# Tuning a minibinder against an NTF2 family protein

The target is a nuclear transport factor 2 (NTF2) family protein from Hyphomicrobiales, possibly a single domain of it. The site consists mainly of strands and their connecting loops, with a helix alongside, and our binder is a 76-residue miniprotein.

Target sequence: MTQDSSEEAAIRAAESALYAAMIAVDLAALDKVLSPDLSYIHSTAVAEGKAEYLDRVKARHYDYNSIASRDVVMRIRGDLAVMNGTLDMAVATAGGPNLMMTLLFVLIWTKQDGRWLLSLRQAINAGVRPA

Starting binder: MNAEKLTDREVLDAFEREARRYFPEAVEEFRDVVRSKGGERPFVDATRRALREVLAGETPEEKALAVSIFFALLAT

Co-folded model of the target and the binder:
């Protein structure tokens, strides 16, 4: 049994915690999983740091109904991990329809003080349908 | 209107005018986001693409969908 399989499980748990916190608008949980040096790059190509992203979630500018990853590939190199795959996100807009977004994503995780934290997120639109 | 000939500010203004017909609350949220980033420049390319889709729509429903997709892209 390699250390990578236990680290893989820890990173997948951190990914799950991230999505649950985004859906629940749980700012304390987000703070625990997001690295201080986070770069969150939206499908518009606009990037936000940790403080900016948390402010937008707090303001309910981002309203996520469900988030699930699939076809995930992970490569771990010491305290750095690169994860990519497909993401299905159901997103609500103020006064608008609920849309299911299919995205291609990349996540970069860094291990800090024994914990895997999200340092970079980028996603691009790969499809949209009614949720 | 030709989205390719608009300046950066004109693109955002035109998109917001179209979008306000359908989702005025979301437009005000978007204006807050643009202001917090110091202006329109980071959003211009995405907004220009969205405006093209809105203008290409043949029905109010198609235009509203194009607008809602843009707001979903901002969140994702």
């Amino acid at each position: 049994m390699t250390q990578d399989s236990s680290e893989e499980a820890a990173i997948r748990a951190a990914e799950s915690a991230l999505y649950a916190a985004m859906i629940a608008v749980d700012l304390a949980a987000l703070d625990k999983v997001l690295s201080p040096d986070l770069s969150y790059i939206h499908s518009t190509a606009v990037a936000e740091g940790k403080a900016e992203y948390l402010d937008r979630v707090k303001a309910r500018h981002y309203d996520y109904n469900s988030i699930a990853s699939r076809d995930v590939v992970m490569r771990i190199r010491g305290d750095l991990a690169v994860m990519n795959g497909t993401l299905d996100m159901a997103v609500a807009t103020a006064g608008g329809p609920n849309l299911m977004m299919t995205l291609l994503f990349v996540l970069i995780w860094t291990k800090q003080d024994g914990r895997w934290l999200l340092s970079l997120r980028q996603a691009i639109n790969a499809g949209v349908r009614p949720a | 209107m030709n989205a390719e000939k608009l300046t950066d500010r004109e693109v955002l203004d035109a998109f917001e005018r179209e979008a306000r017909r359908y989702f005025p609350e979301a437009v005000e949220e978007f204006r807050d986001v643009v202001r917090s980033k110091g202006g329109e420049r980071p959003f211009v390319d995405a907004t220009r693409r969205a405006l093209r889709e809105v203008l290409a729509g043949e029905t109010p429903e198609e235009k509203a969908l194009a607008v809602s997709i843009f707001f979903a892209l901002l969140a994702t």

At the outset, binder helix 2 lies along the target's Glu52, Arg56 and His61, helix 3 rests on Thr44 and Val46, and helix 4 and the tail reach the strands around Met101. All structures and outcomes here are computed, not measured. Each candidate modifies the working design, the best one so far.

## 1. L65F

L65F scores level with the starting design, so it is left out. In binder helix 4, Leu65 only grazes the target's Leu99, while phenylalanine settles against Leu99, Val128 and Pro130. The extra hydrophobic contact brings no predicted benefit.

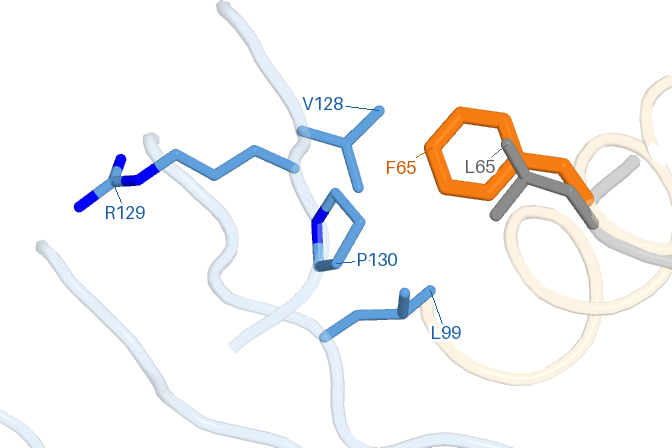
L65F near target Leu99, Val128 and Pro130, with the old side chain gray, the new one orange and target residues blue. Each close-up shows one of several predicted models, with close polar atoms joined by dashes; the discussion ignores those that don't recur across predictions.

## 2. F43W

F43W is expected to hurt, and Phe43 stays. Either ring on helix 3 touches the target's Val46. With tryptophan, however, binder Ser36 and Lys37 lose their hydrogen bonds to target Arg56 and the Ala47 backbone. The bulkier ring may be nudging helix 2 out of place.

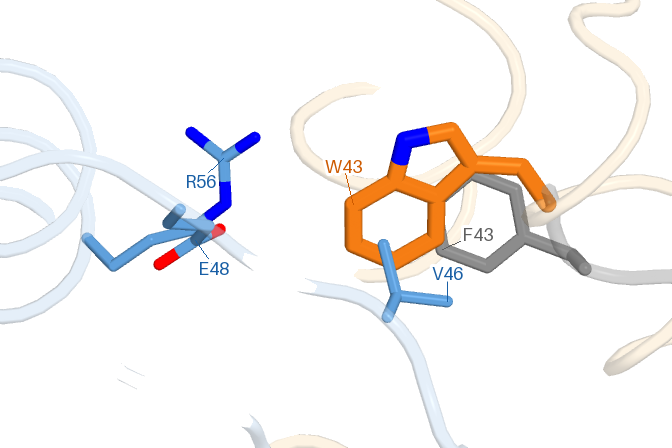
F43W beside target Val46, Glu48 and Arg56.

## 3. V33W+L73E

The pair V33W+L73E scores above the working design and takes its place. On helix 2, Val33 touched the target's Arg56 and His61; tryptophan spreads across His42, Val46, Glu48 and Arg56 and hydrogen-bonds to Glu52. On helix 4, Leu73 lay against target Ser43, Met101 and Asn125, whereas glutamate hydrogen-bonds to Asn125.

Both replacements plausibly suit their partly polar surroundings, but having arrived together, neither can claim the gain alone. It comes despite lost hydrogen bonds, including binder Ser36's to Arg56.

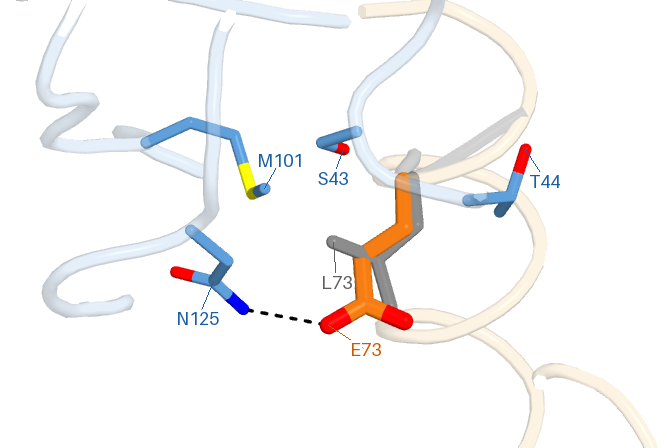
L73E among target Ser43, Thr44, Met101 and Asn125.

## 4. A26D

With A26D, the candidate scores below the working design and is dropped. Ala26, in helix 2, just brushes the target's Ala94, and aspartate presses against it. An alanine side chain offers nothing to offset a charge, though size could also be the problem.

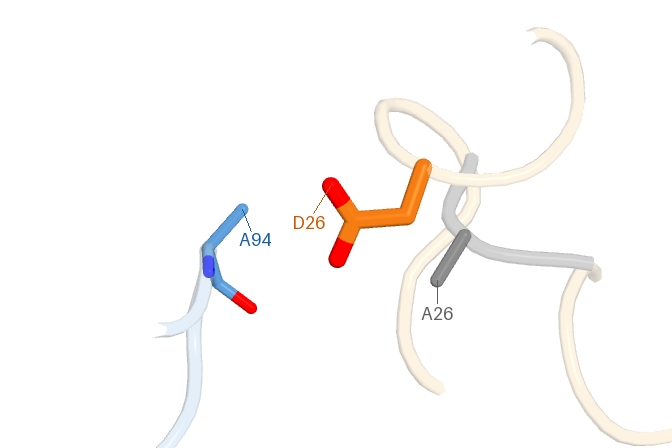
A26D next to target Ala94.

## 5. A72G+E73S

A72G+E73S is expected to hurt badly, so neither is kept. Binder Ala72 rests on the target's Met101, and glycine leaves only glancing contact there. Ser73 gives up glutamate's hydrogen bond to target Asn125 while making a backbone hydrogen bond to Ser43. Glycine also tends to destabilize helices, but this candidate cannot divide the blame.

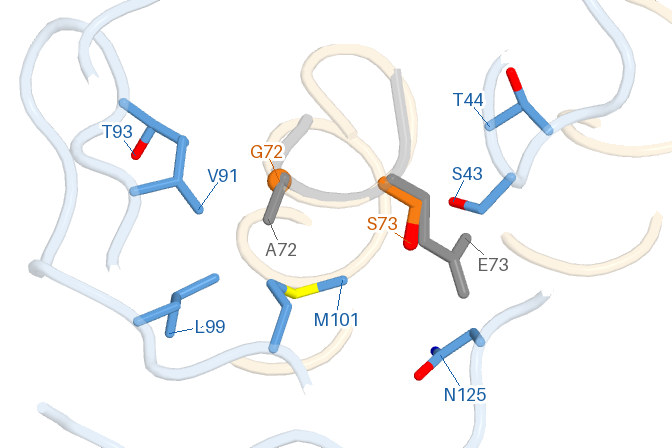
A72G+E73S facing target Ser43, Thr44, Met101 and Asn125.

## 6. F70Y

F70Y makes no appreciable difference and is set aside. Phe70, in helix 4, skims the target's Thr44. Tyrosine makes fuller contact, but closer packing on this small polar residue seems to count for little.

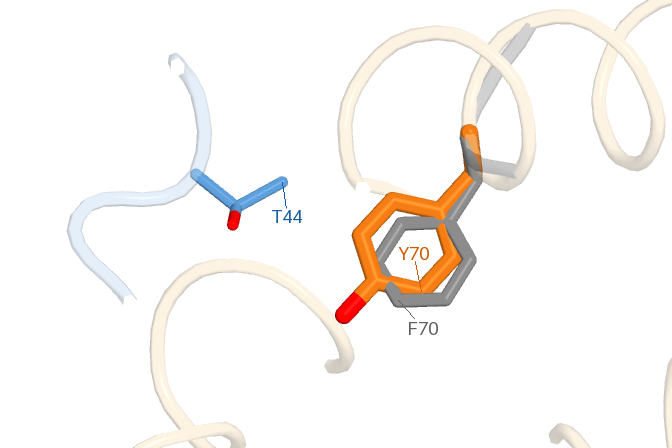
F70Y beside target Thr44.

## 7. E29D

E29D ties with the working design, which keeps Glu29. Both acids lie against the target's His61 from helix 2, suggesting that this contact tolerates a shorter side chain.

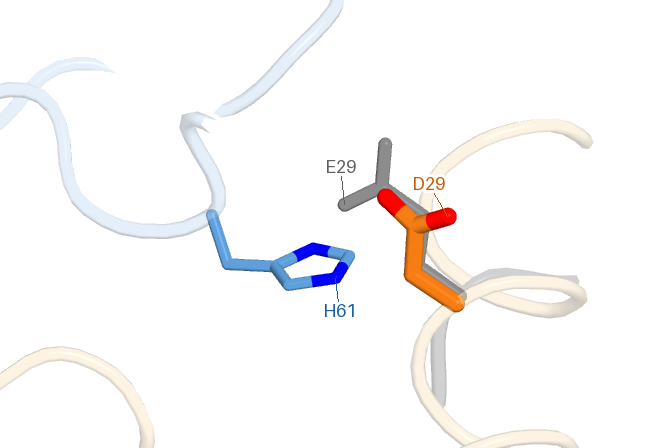
E29D against target His61.

## 8. A26M

The A26M candidate scores below the working design and goes no further. Where alanine hardly reached the target's Ala94, methionine contacts His61, Tyr62 and Thr93. Its binder neighbors rearrange, with Glu29 trading its packing on His61 for a hydrogen bond to that residue's backbone and contact with Arg60. Since an uncharged replacement also loses, crowding looks a likelier explanation at position 26.

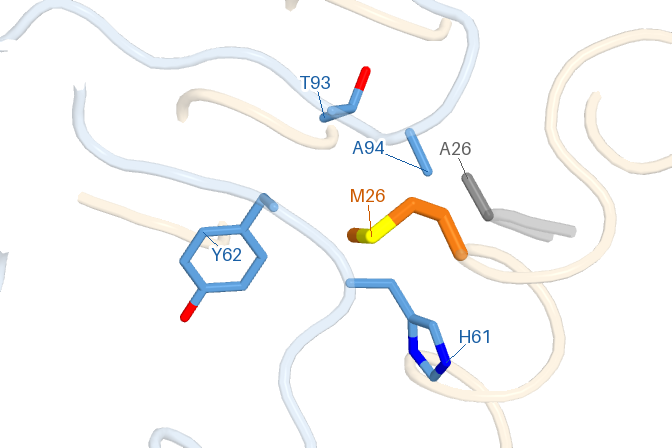
A26M among target His61, Tyr62, Thr93 and Ala94.

## 9. F70Q

F70Q is expected to help and joins the working design. Like phenylalanine, glutamine only skims the target's Thr44, so its own contacts do not explain the gain. The differences appear on helix 2: binder Glu25 reaches target Gly95, while Glu29 hydrogen-bonds to the His61 backbone and touches Tyr62. Removing the ring may let the binder settle differently.

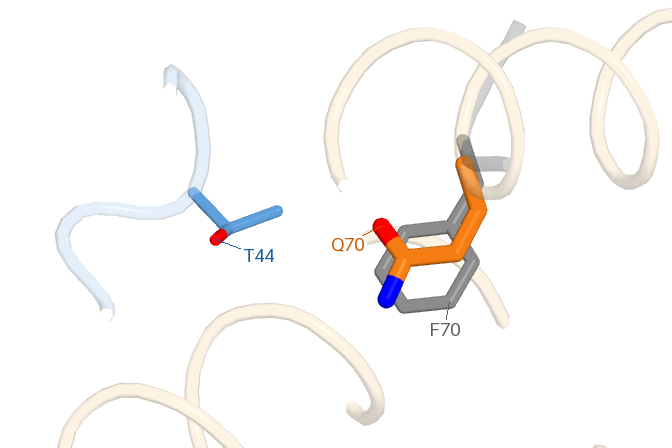
F70Q near target Thr44.

## 10. F23V

F23V leaves the predicted binding about where it was, and Phe23 remains. This binder loop residue covers the target's Gly96 and Pro97, while valine touches Gly95 instead. A few neighboring contacts also drop away without evident cost, so the ring appears dispensable.

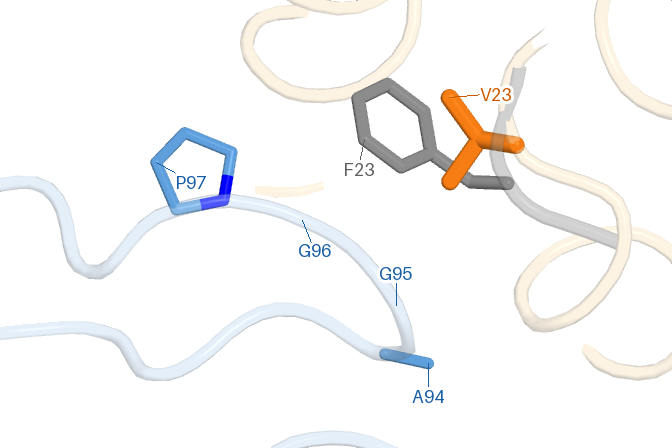
F23V by the target stretch from Ala94 to Pro97.

## 11. S36D

S36D scores above the working design and is carried forward. Ser36, on helix 2, had regained its hydrogen bond to the target's Arg56. Aspartate sits against that arginine and forms a salt bridge. Pairing opposite charges probably explains the gain, even though binder Arg35 now brings a like charge close to Arg56.

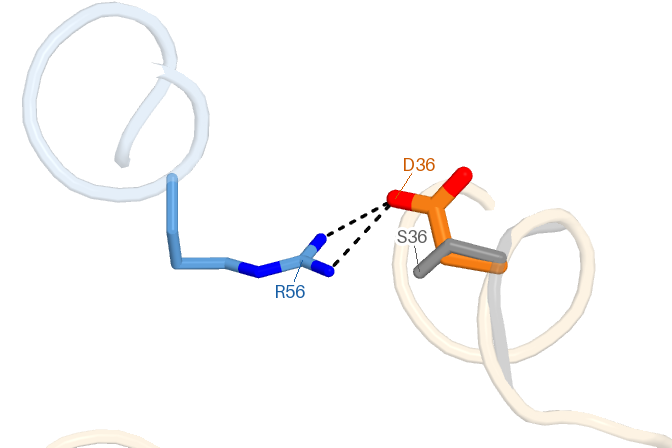
S36D facing target Arg56.

## 12. K37Y+A72L

Together, K37Y+A72L score on a par with the working design and are not adopted. Binder Lys37 touches the target's Val46, hydrogen-bonds to the Ala47 backbone and forms a salt bridge with Glu52. Tyrosine keeps the Val46 contact but hydrogen-bonds to Glu48 instead. Leu72 extends alanine's contact with target Met101 to Val91, Leu99 and Val128. Both replacements may be neutral, or one may offset the other.

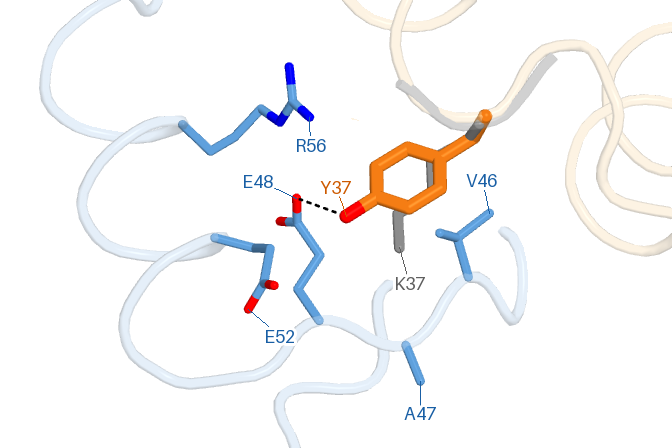
K37Y near target Val46, Ala47, Glu48, Glu52 and Arg56.

## 13. K37L

K37L scores far below the working design and is discarded. Leucine can make neither lysine's salt bridge to the target's Glu52 nor its hydrogen bond to Ala47, and it scarcely reaches Val46. Binder Phe43 loses contact with Val46 too. Given that tyrosine was tolerated alongside A72L, position 37 may need reach and a hydrogen-bond donor more than charge itself.

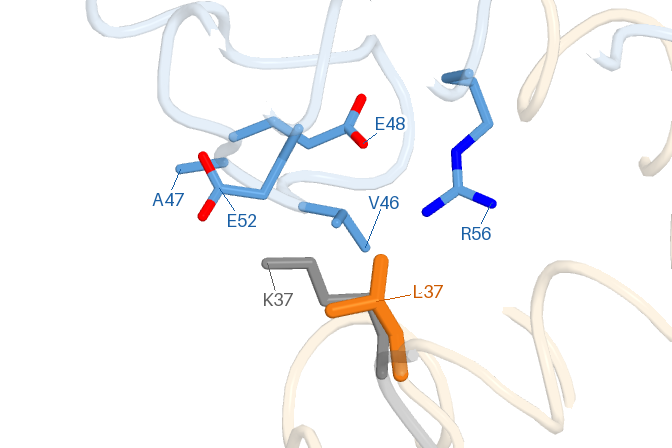
K37L beside target Val46, Ala47, Glu48, Glu52 and Arg56.

## 14. E73S

On its own, E73S is expected to hurt, so Glu73 stays. The backbone hydrogen bond to the target's Ser43 appears again, but serine seems too short to reach Asn125 as glutamate does. Binder Glu29 also loses its hydrogen bond to target His61. The drop is smaller than for A72G+E73S, hinting that glycine added to that loss, although the working design has changed since.

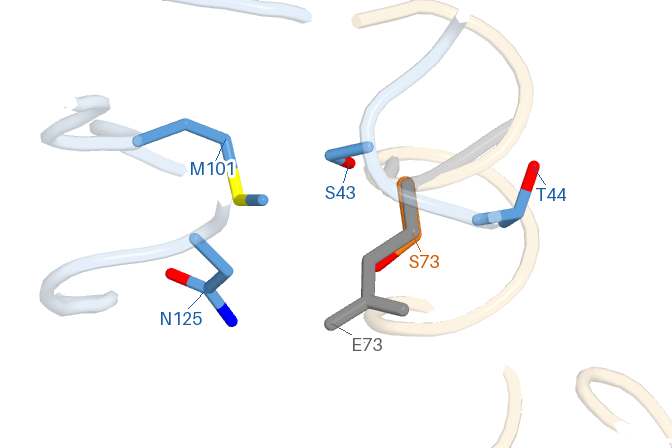
E73S among target Ser43, Thr44, Met101 and Asn125.

## 15. A26V

A26V lands below the working design and is not kept. Valine turns alanine's faint contact with the target's Thr93 into a firm one, yet it loses, as aspartate and methionine did. What they share is being larger than alanine, which suggests that helix 2 has little room here.

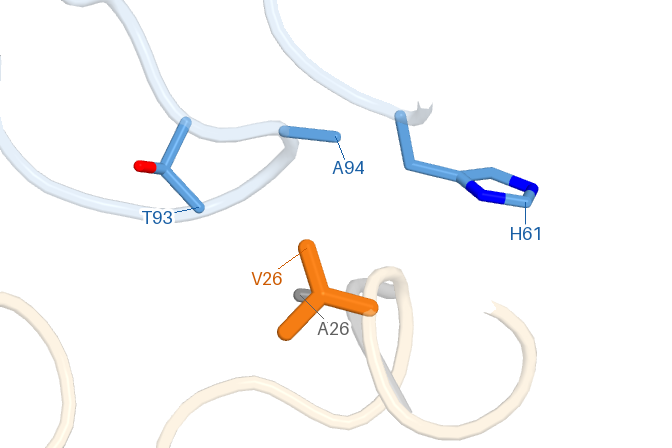
A26V near target His61, Thr93 and Ala94.

## 16. E25M

For E25M the prediction is essentially unchanged, and Glu25 is retained. Both side chains lie on the target's Ala94 and Gly95, so this helix 2 contact does not appear to depend on charge.

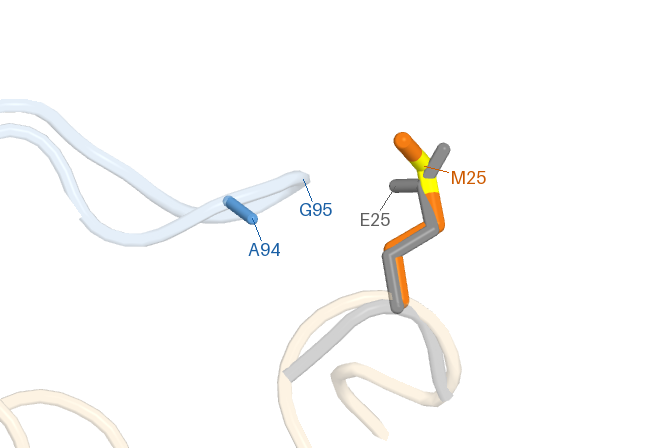
E25M against target Ala94 and Gly95.

## The resulting design

The best design is candidate 11, carrying V33W+S36D+F70Q+L73E. It scores far above the start, and its interface is predicted with confidence.

Final binder: MNAEKLTDREVLDAFEREARRYFPEAVEEFRDWVRDKGGERPFVDATRRALREVLAGETPEEKALAVSIQFAELAT

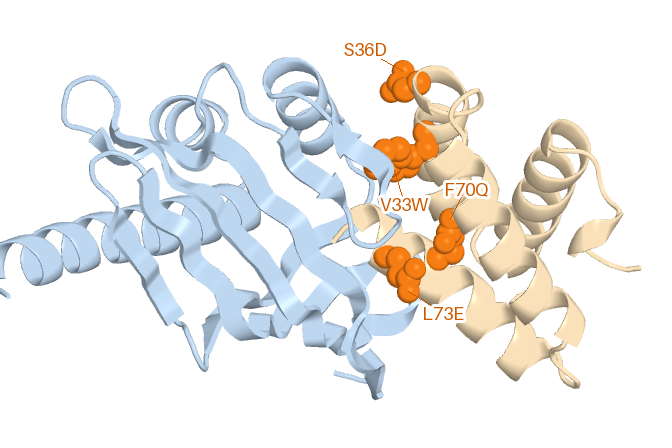
The final complex, with the target pale blue, the binder pale orange and side chains that differ from the start as orange spheres.

## What this target wants

On binder helix 2, the predictions favor an acid at 36 facing the target's Arg56, and a long hydrogen-bond donor at 37, such as lysine reaching Ala47 and Glu52. Tryptophan at 33 covers His42, Val46, Glu48 and Arg56, though it was only introduced together with Glu73.

On helix 4, they favor glutamate at 73 for the target's Asn125 and glutamine over an aromatic ring at 70, with Ala72 retained against Met101. Binder Leu74, Ala75 and Thr76 appear to anchor the tail through backbone hydrogen bonds to target His42, Tyr64, Ser43 and Arg121, but were never varied.

The predictions argue against enlarging binder Ala26, and against tryptophan at 43, leucine at 37 and serine at 73, especially with glycine at 72. The replacements tried at 23, 25, 29 and 65 matter little. Here, matching the target's polar groups is expected to help more than simply adding hydrophobic contact.